# Substitutions in a minibinder against a molybdopterin synthase sulfur carrier subunit

The target was the molybdopterin synthase sulfur carrier subunit from Alcaligenaceae.

Target sequence: MPRQETNVANPATITVLYFAQVAELTGQRHESCPFDAPITGSDWLAQLEARFPQLAPVTRLKLAVNQYHVPHDTLIQPGDEVAVFEPVTGG

Starting binder: QRRFTFREFQDEFDRLTEEYKKGGITSEEAYKRLESAFKSRVKDEEQLEVFTEIAEADVEYLERLR

Predicted structure:
Amino acid sequence: MPRQETNVANPATITVLYFAQVAELTGQRHESCPFDAPITGSDWLAQLEARFPQLAPVTRLKLAVNQYHVPHDTLIQPGDEVAVFEPVTGG
Amino acid sequence: QRRFTFREFQDEFDRLTEEYKKGGITSEEAYKRLESAFKSRVKDEEQLEVFTEIAEADVEYLERLR
């Protein structure tokens, strides 16, 4: 009897982690978000901006997927761990 | 196991933030302690760069709380 992880995976979710000012503006350090099909980081950030308008413009934010920095046109997939953080502005 | 997670990073940063607000450490010391928490436990160079960038941004944010 094969048991596929997809059968019981927290289906169609991603884990999102917010750092520094992003955590302040969202009011949370992390969350599990519904996510049933791959979309680009750009599209996902637009959805995030709709939830938290104070993050605008979200094009300024950086993304890491599964602890690897990714450009905004990277596909985010169900099951991914997504970190959202600000770039360093310098001194 | 030497694996380090984003959640462990967040917990350590929260603790350092409290020490910083009380005046017990400087932002430079907060950065060094945060770096020490992940640098010995993250071996992949690309992952290390992510943690380093987040740490720099977090400490920069911390400095704005003064």

All structures and outcomes were computed predictions, with no laboratory measurement behind them.

## 1. E46G

In the starting binder, the first template, E46G replaced a helix 3 glutamate resting on target Tyr68. The E46G form was predicted to grip the target about as tightly. Gly46 only grazed target Gln67 and Tyr68, suggesting that the glutamate contributed little. The template was kept.

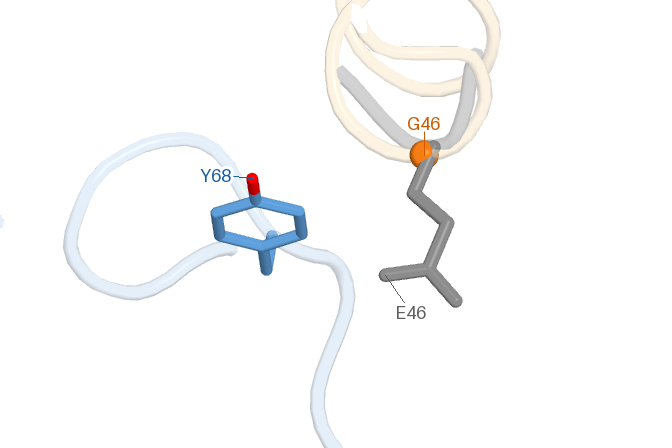
E46G beside target Tyr68, with the old side chain gray, the new residue orange and the target blue. The close-ups each come from a single predicted structure, whose polar contacts are dashed; the text follows the consensus of the predictions, so the two can differ.

## 2. F6Y, Q10H, E53R, D58F

In helix 1, F6Y altered a contact with target Leu17 and Phe19, and Q10H a glutamine hydrogen-bonded to the target backbone. In helix 3, E53R and D58F replaced partners of target Lys62 and Ala20. Following these substitutions, predicted binding was greatly reduced. His10 kept the backbone bonds, but Tyr6 left Phe19, and the Lys62 salt bridge and Ala20 hydrogen bond disappeared. Arginine near lysine was plausibly unfavorable, though its effect was not isolated.

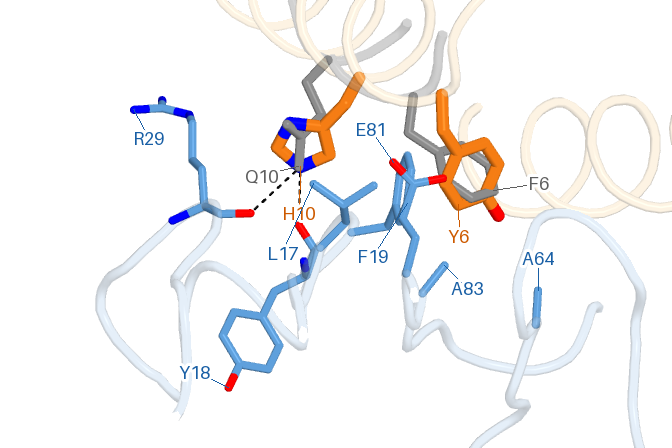
F6Y and Q10H near target Leu17, Tyr18, Phe19 and Arg29.

## 3. I54W

I54W enlarged a helix 3 residue lying against target Phe19 and Phe85. The target was predicted to be bound far worse than by the template. Trp54 additionally reached target Ala64 and Ala83, but binder Asp44 and Gln47 lost interactions with target Tyr68. The bulky ring may have shifted the neighboring interface.

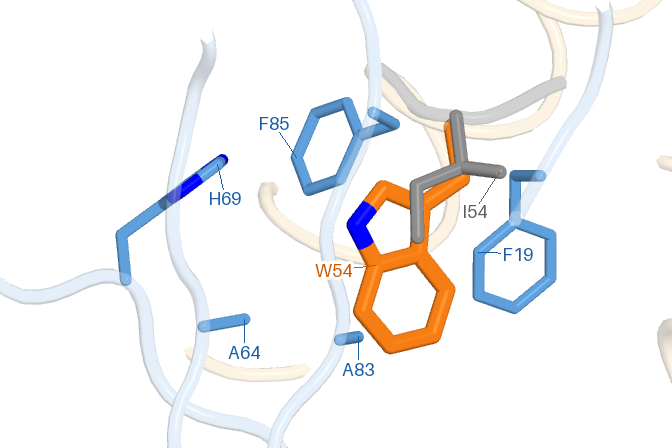
I54W among target Phe19, Ala64, Ala83 and Phe85.

## 4. F6M

F6M replaced the helix 1 ring touching target Leu17, Phe19, Gln67, Glu81 and Ala83. Introducing it raised predicted affinity, and this design became the template. Met6 kept the same partners, although binder Asp58 lost its hydrogen bond to target Ala20. A flexible hydrophobic chain may have fitted this patch better than a rigid ring.

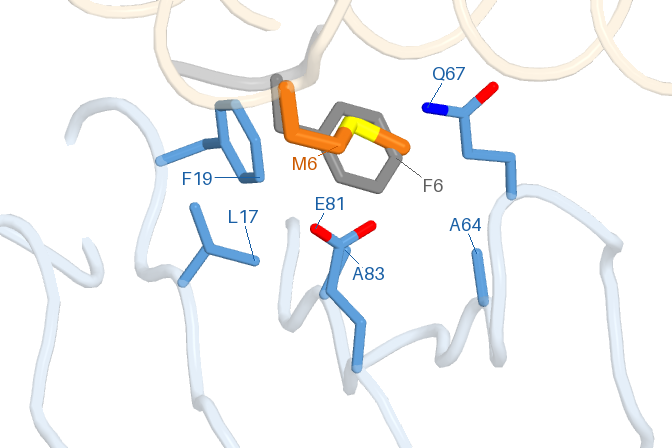
F6M among target Leu17, Phe19, Gln67, Glu81 and Ala83.

## 5. D14E, E53D, E56R, D58E

D14E in helix 1 and E53D in helix 3 resized acids paired with target Arg29 and Lys62, respectively. E56R changed a residue grazing target Val88, and D58E one touching target Ala20. With these applied, modelled binding was enhanced, and all four entered the template. Both salt bridges persisted, while Glu58 reached target Phe19 and hydrogen-bonded to the Ala20 backbone. Binder Val50 also gained contact with target Ala64 and Gln67. Better-matched acid lengths may have helped, but no substitution could be credited alone.

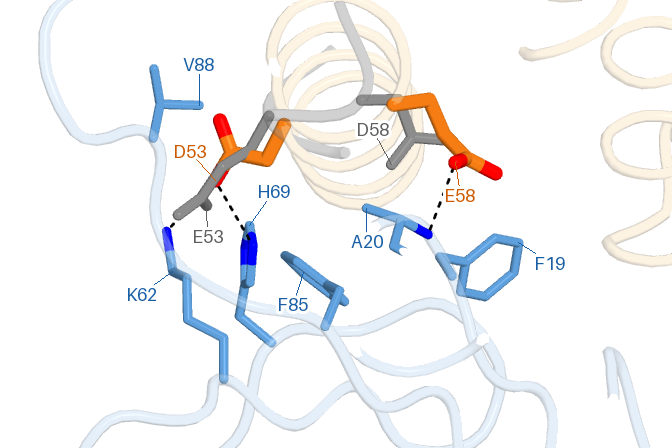
E53D and D58E near target Phe19, Ala20, Lys62 and His69.

## 6. Q47K

Q47K replaced a helix 3 glutamine that touched target Gln67 and hydrogen-bonded to target Tyr68. The Q47K form was predicted to hold the target about as tightly and was not adopted. Lys47 touched both residues without the hydrogen bond, and several helix 1 links to target Arg29 were lost, apparently at little cost.

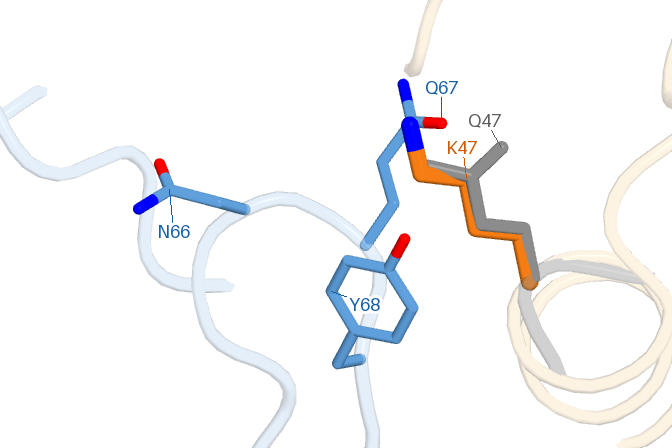
Q47K beside target Asn66, Gln67 and Tyr68.

## 7. E49A

E49A shortened a helix 3 residue that only brushed target His69. Following E49A, predicted binding was essentially unaltered, and the template stood. Ala49 remained just as peripheral, which probably explained the tolerance.

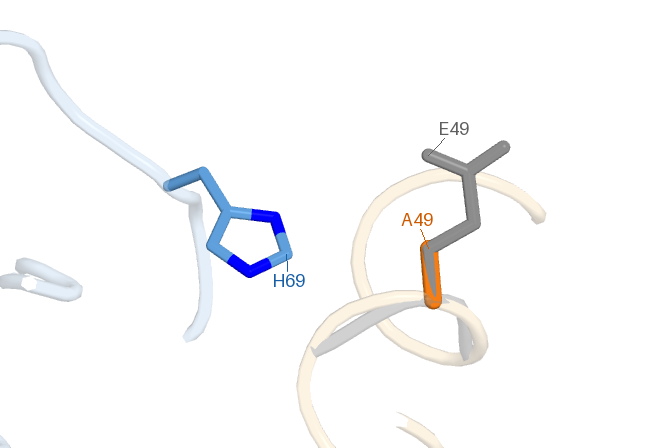
E49A near target His69.

## 8. V50I

V50I enlarged a helix 3 valine nestled against target Ala64, Gln67, Tyr68 and His69. The target was expected to be bound less well than by the template. Ile50 retained only Ala64 and His69, and binder Asp53 lost its hold on His69. The site seemed too tight for an extra carbon.

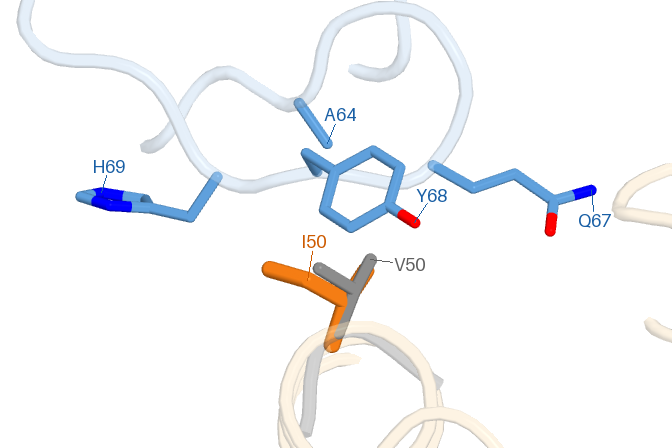
V50I among target Ala64, Gln67, Tyr68 and His69.

## 9. E12L, D53E, R56E, A57S

E12L lay outside the interface in helix 1. In helix 3, D53E lengthened the partner of target Lys62 and His69, while R56E and A57S changed residues skimming target Val88. Introducing them lowered predicted affinity. Glu56 settled against Val88 and Ser57 bonded to the backbone of target Glu86, but packing between Glu53 and His69, and between binder Glu58 and target Ala20, was absent. These losses may have outweighed the gains.

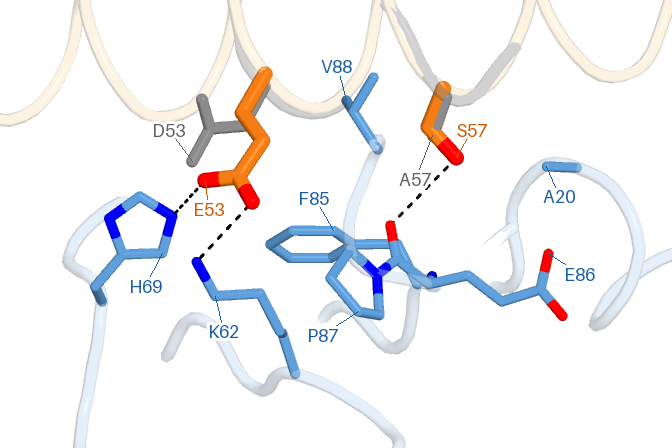
D53E and A57S near target Lys62, His69, Phe85 and Glu86.

## 10. M6N, Q10H, F51Y, E58M

M6N, Q10H and E58M changed residues surrounding target Phe19, and F51Y a helix 3 contact with target Gln67. With these applied, modelled binding was sharply reduced. Asn6 and Tyr51 formed hydrogen bonds to target Glu81 and Gln67, respectively, but Asn6 lost Phe19 and Met58 made no lasting contact. New polar bonds perhaps could not replace the lost packing.

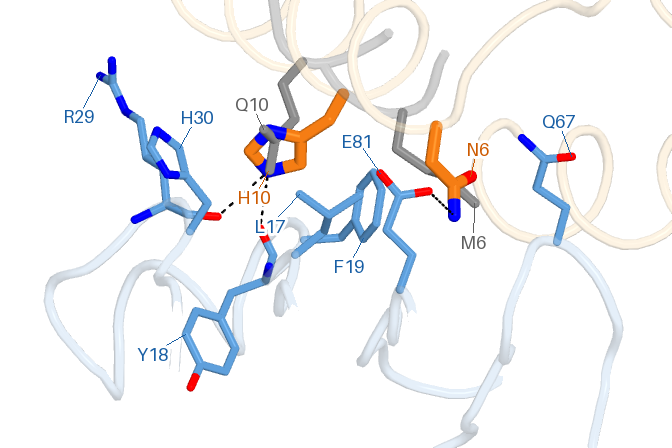
Q10H and M6N near target Leu17, Phe19, Arg29 and Glu81.

## 11. Q10N, S40E, E49A, D53E

Q10N shortened the glutamine bonded to the backbones of target Tyr18 and Arg29, and D53E lengthened the partner of target Lys62 and His69. S40E in helix 2 lay off the interface, and E49A at its edge. This form was predicted to grip far less tightly. Asn10 kept its side-chain bonds, but its backbone bond to Arg29 vanished, and Glu53 lost His69. Since E49A alone was neutral, positions 10 and 53 were the likelier causes.

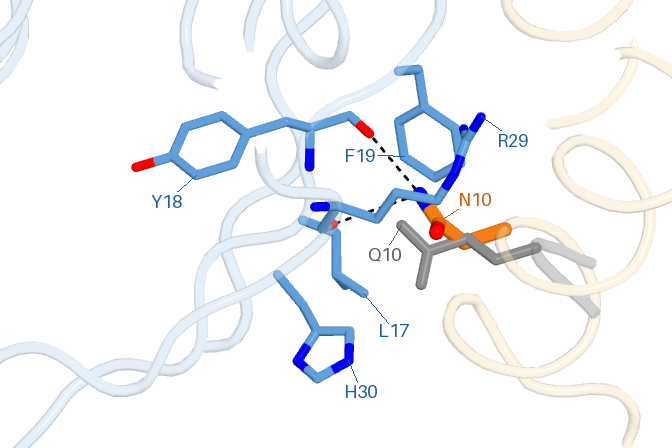
Q10N beside target Tyr18, Phe19 and Arg29.

## 12. M6L, E14Y, E46M, I54W

M6L and I54W altered contacts with target Phe19, E14Y a salt bridge to target Arg29, and E46M a contact with target Tyr68. Following these substitutions, computed binding was greatly reduced. Leu6 lost target Gln67 and Glu81, and Tyr14 touched Arg29 without pairing charges. Trp54, damaging alone in trial 3, could have accounted for much of the decline.

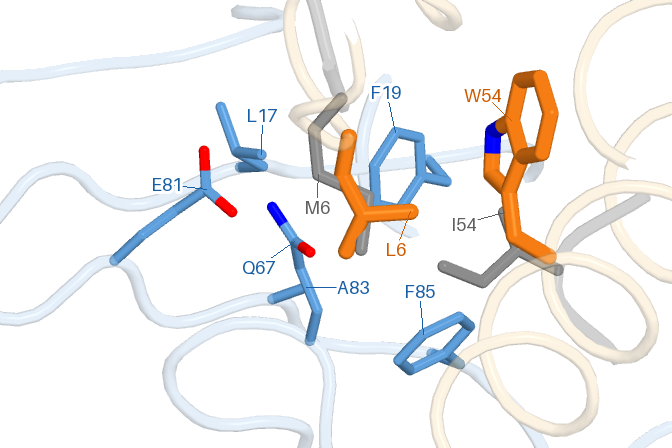
M6L and I54W near target Leu17, Phe19 and Phe85.

## 13. F9H

F9H replaced a helix 1 phenylalanine lying against target Phe19. The target was predicted to be bound better than by the template, and F9H was carried forward. His9 kept that contact, while binder Glu58 lost Phe19 and its hydrogen bond to target Ala20. The contacts did not explain the gain.

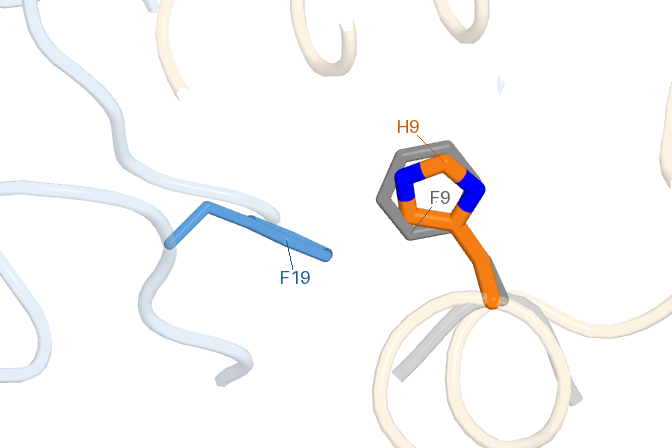
F9H beside target Phe19.

## 14. Q47K

On the new template, Q47K again replaced the glutamine against target Gln67 and Tyr68. Introducing it left predicted affinity about the same, and Gln47 stayed. Lys47 preserved the packing without the Tyr68 hydrogen bond, again suggesting that this bond was dispensable.

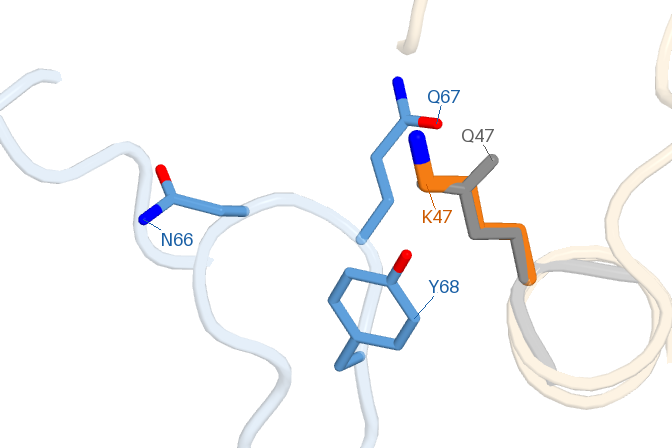
Q47K near target Asn66, Gln67 and Tyr68.

## 15. I54M

I54M exchanged the isoleucine on target Phe19 and Phe85 for an unbranched chain. With I54M applied, modelled binding was greatly reduced. Met54 touched both rings, so contacts alone gave no explanation. Taken with I54W, this suggested a need for isoleucine's compact, branched shape.

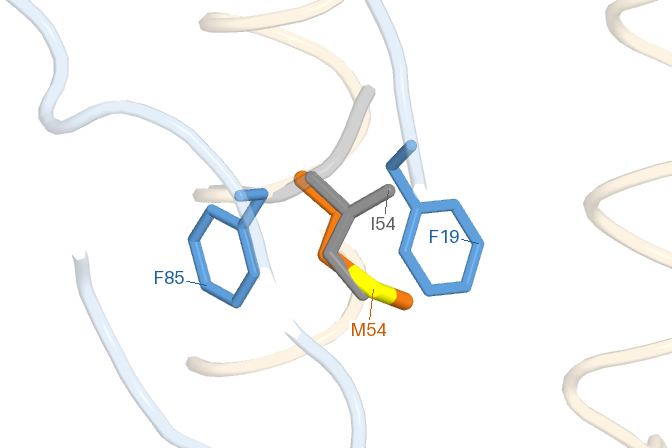
I54M against target Phe19 and Phe85.

## 16. E46G

E46G again removed the side chain resting on target Tyr68. This form was predicted to grip about as tightly as the template, which was retained. Gly46 hardly reached the target, supporting a minor role for this position.

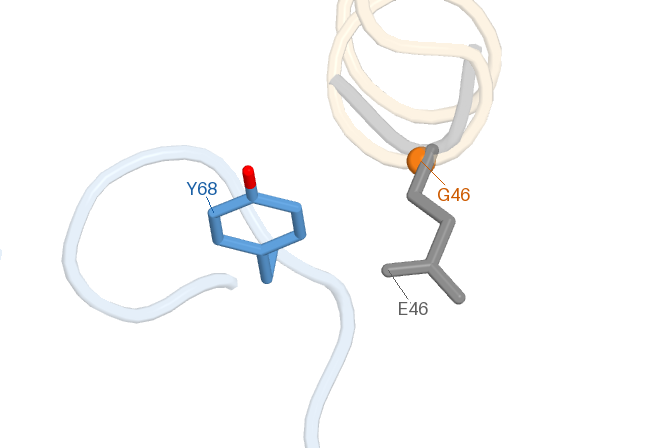
E46G next to target Tyr68.

## 17. D44Y, V50S, D53Y, R56Y

D44Y replaced a loop residue hydrogen-bonded to target Tyr68. In helix 3, V50S, D53Y and R56Y changed residues facing target Ala64, Lys62 and Val88, respectively. Following these substitutions, predicted binding was reduced. Ser50 bonded to the backbones of target Gln67 and His69, and Tyr56 leaned on Val88, but Tyr44 scarcely met Tyr68 and Tyr53 lacked the Lys62 salt bridge. Losing these interactions and the valine's packing probably outweighed the additions.

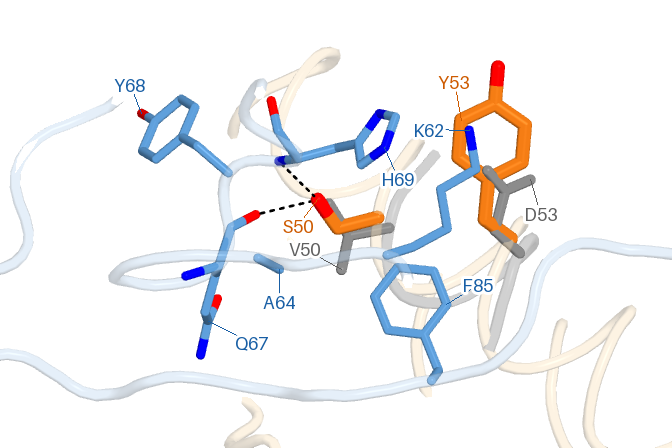
D53Y and V50S near target Lys62, Gln67, His69 and Phe85.

## 18. Y61I

Y61I replaced a helix 3 tyrosine that lay on target Ala20, Gln21 and Glu24 and hydrogen-bonded to Glu24. The target was expected to be bound worse than by the template. Ile61 kept those neighbors but not the bond, suggesting that the hydroxyl or its ring mattered.

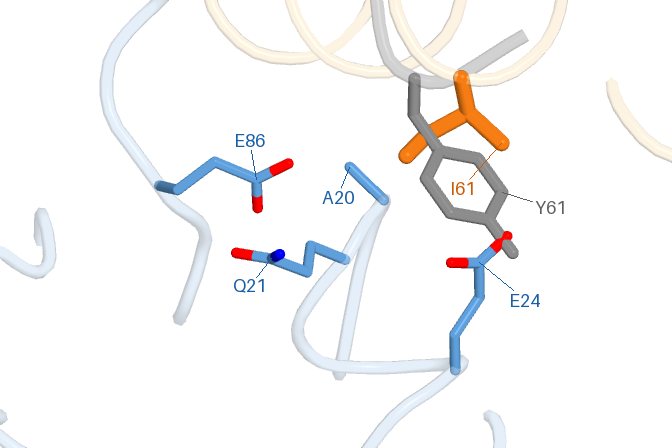
Y61I beside target Ala20, Gln21 and Glu24.

## Final design and target preferences

The best design came from trial 13 and carried F6M, F9H, D14E, E53D, E56R and D58E. It was predicted to bind far better than the starting binder, with a confidently modelled interface.

Final binder: QRRFTMREHQDEFERLTEEYKKGGITSEEAYKRLESAFKSRVKDEEQLEVFTDIARAEVEYLERLR

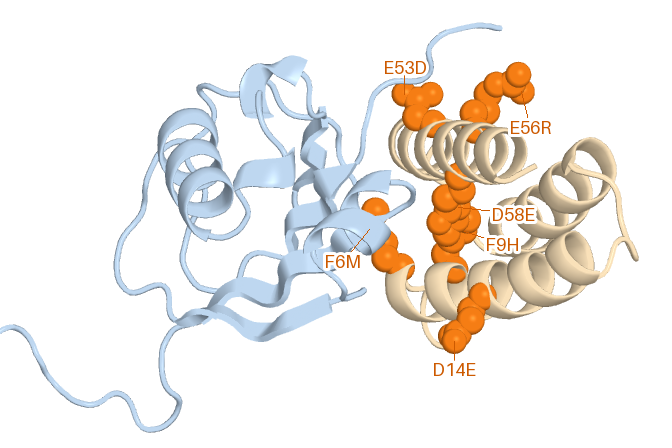
The final complex, with the target pale blue, the binder pale orange and side chains that differ from the start as orange spheres.

The predictions favored closely fitted side chains around target Leu17, Phe19 and Phe85: methionine at binder position 6, histidine at 9 and isoleucine at 54, with valine at 50 against target Ala64 and His69. They also favored Tyr61 opposite target Glu24. Less certainly, because the evidence came from combined substitutions, they favored Gln10 against the target backbone, Asp53 pairing with target Lys62 and His69, and Glu58 near target Ala20.

Binder positions 46, 47 and 49 tolerated the single substitutions tried. The predictions disfavored tryptophan or methionine at 54, extra bulk at 50, isoleucine at 61, and combinations that traded established packing or salt bridges for new contacts.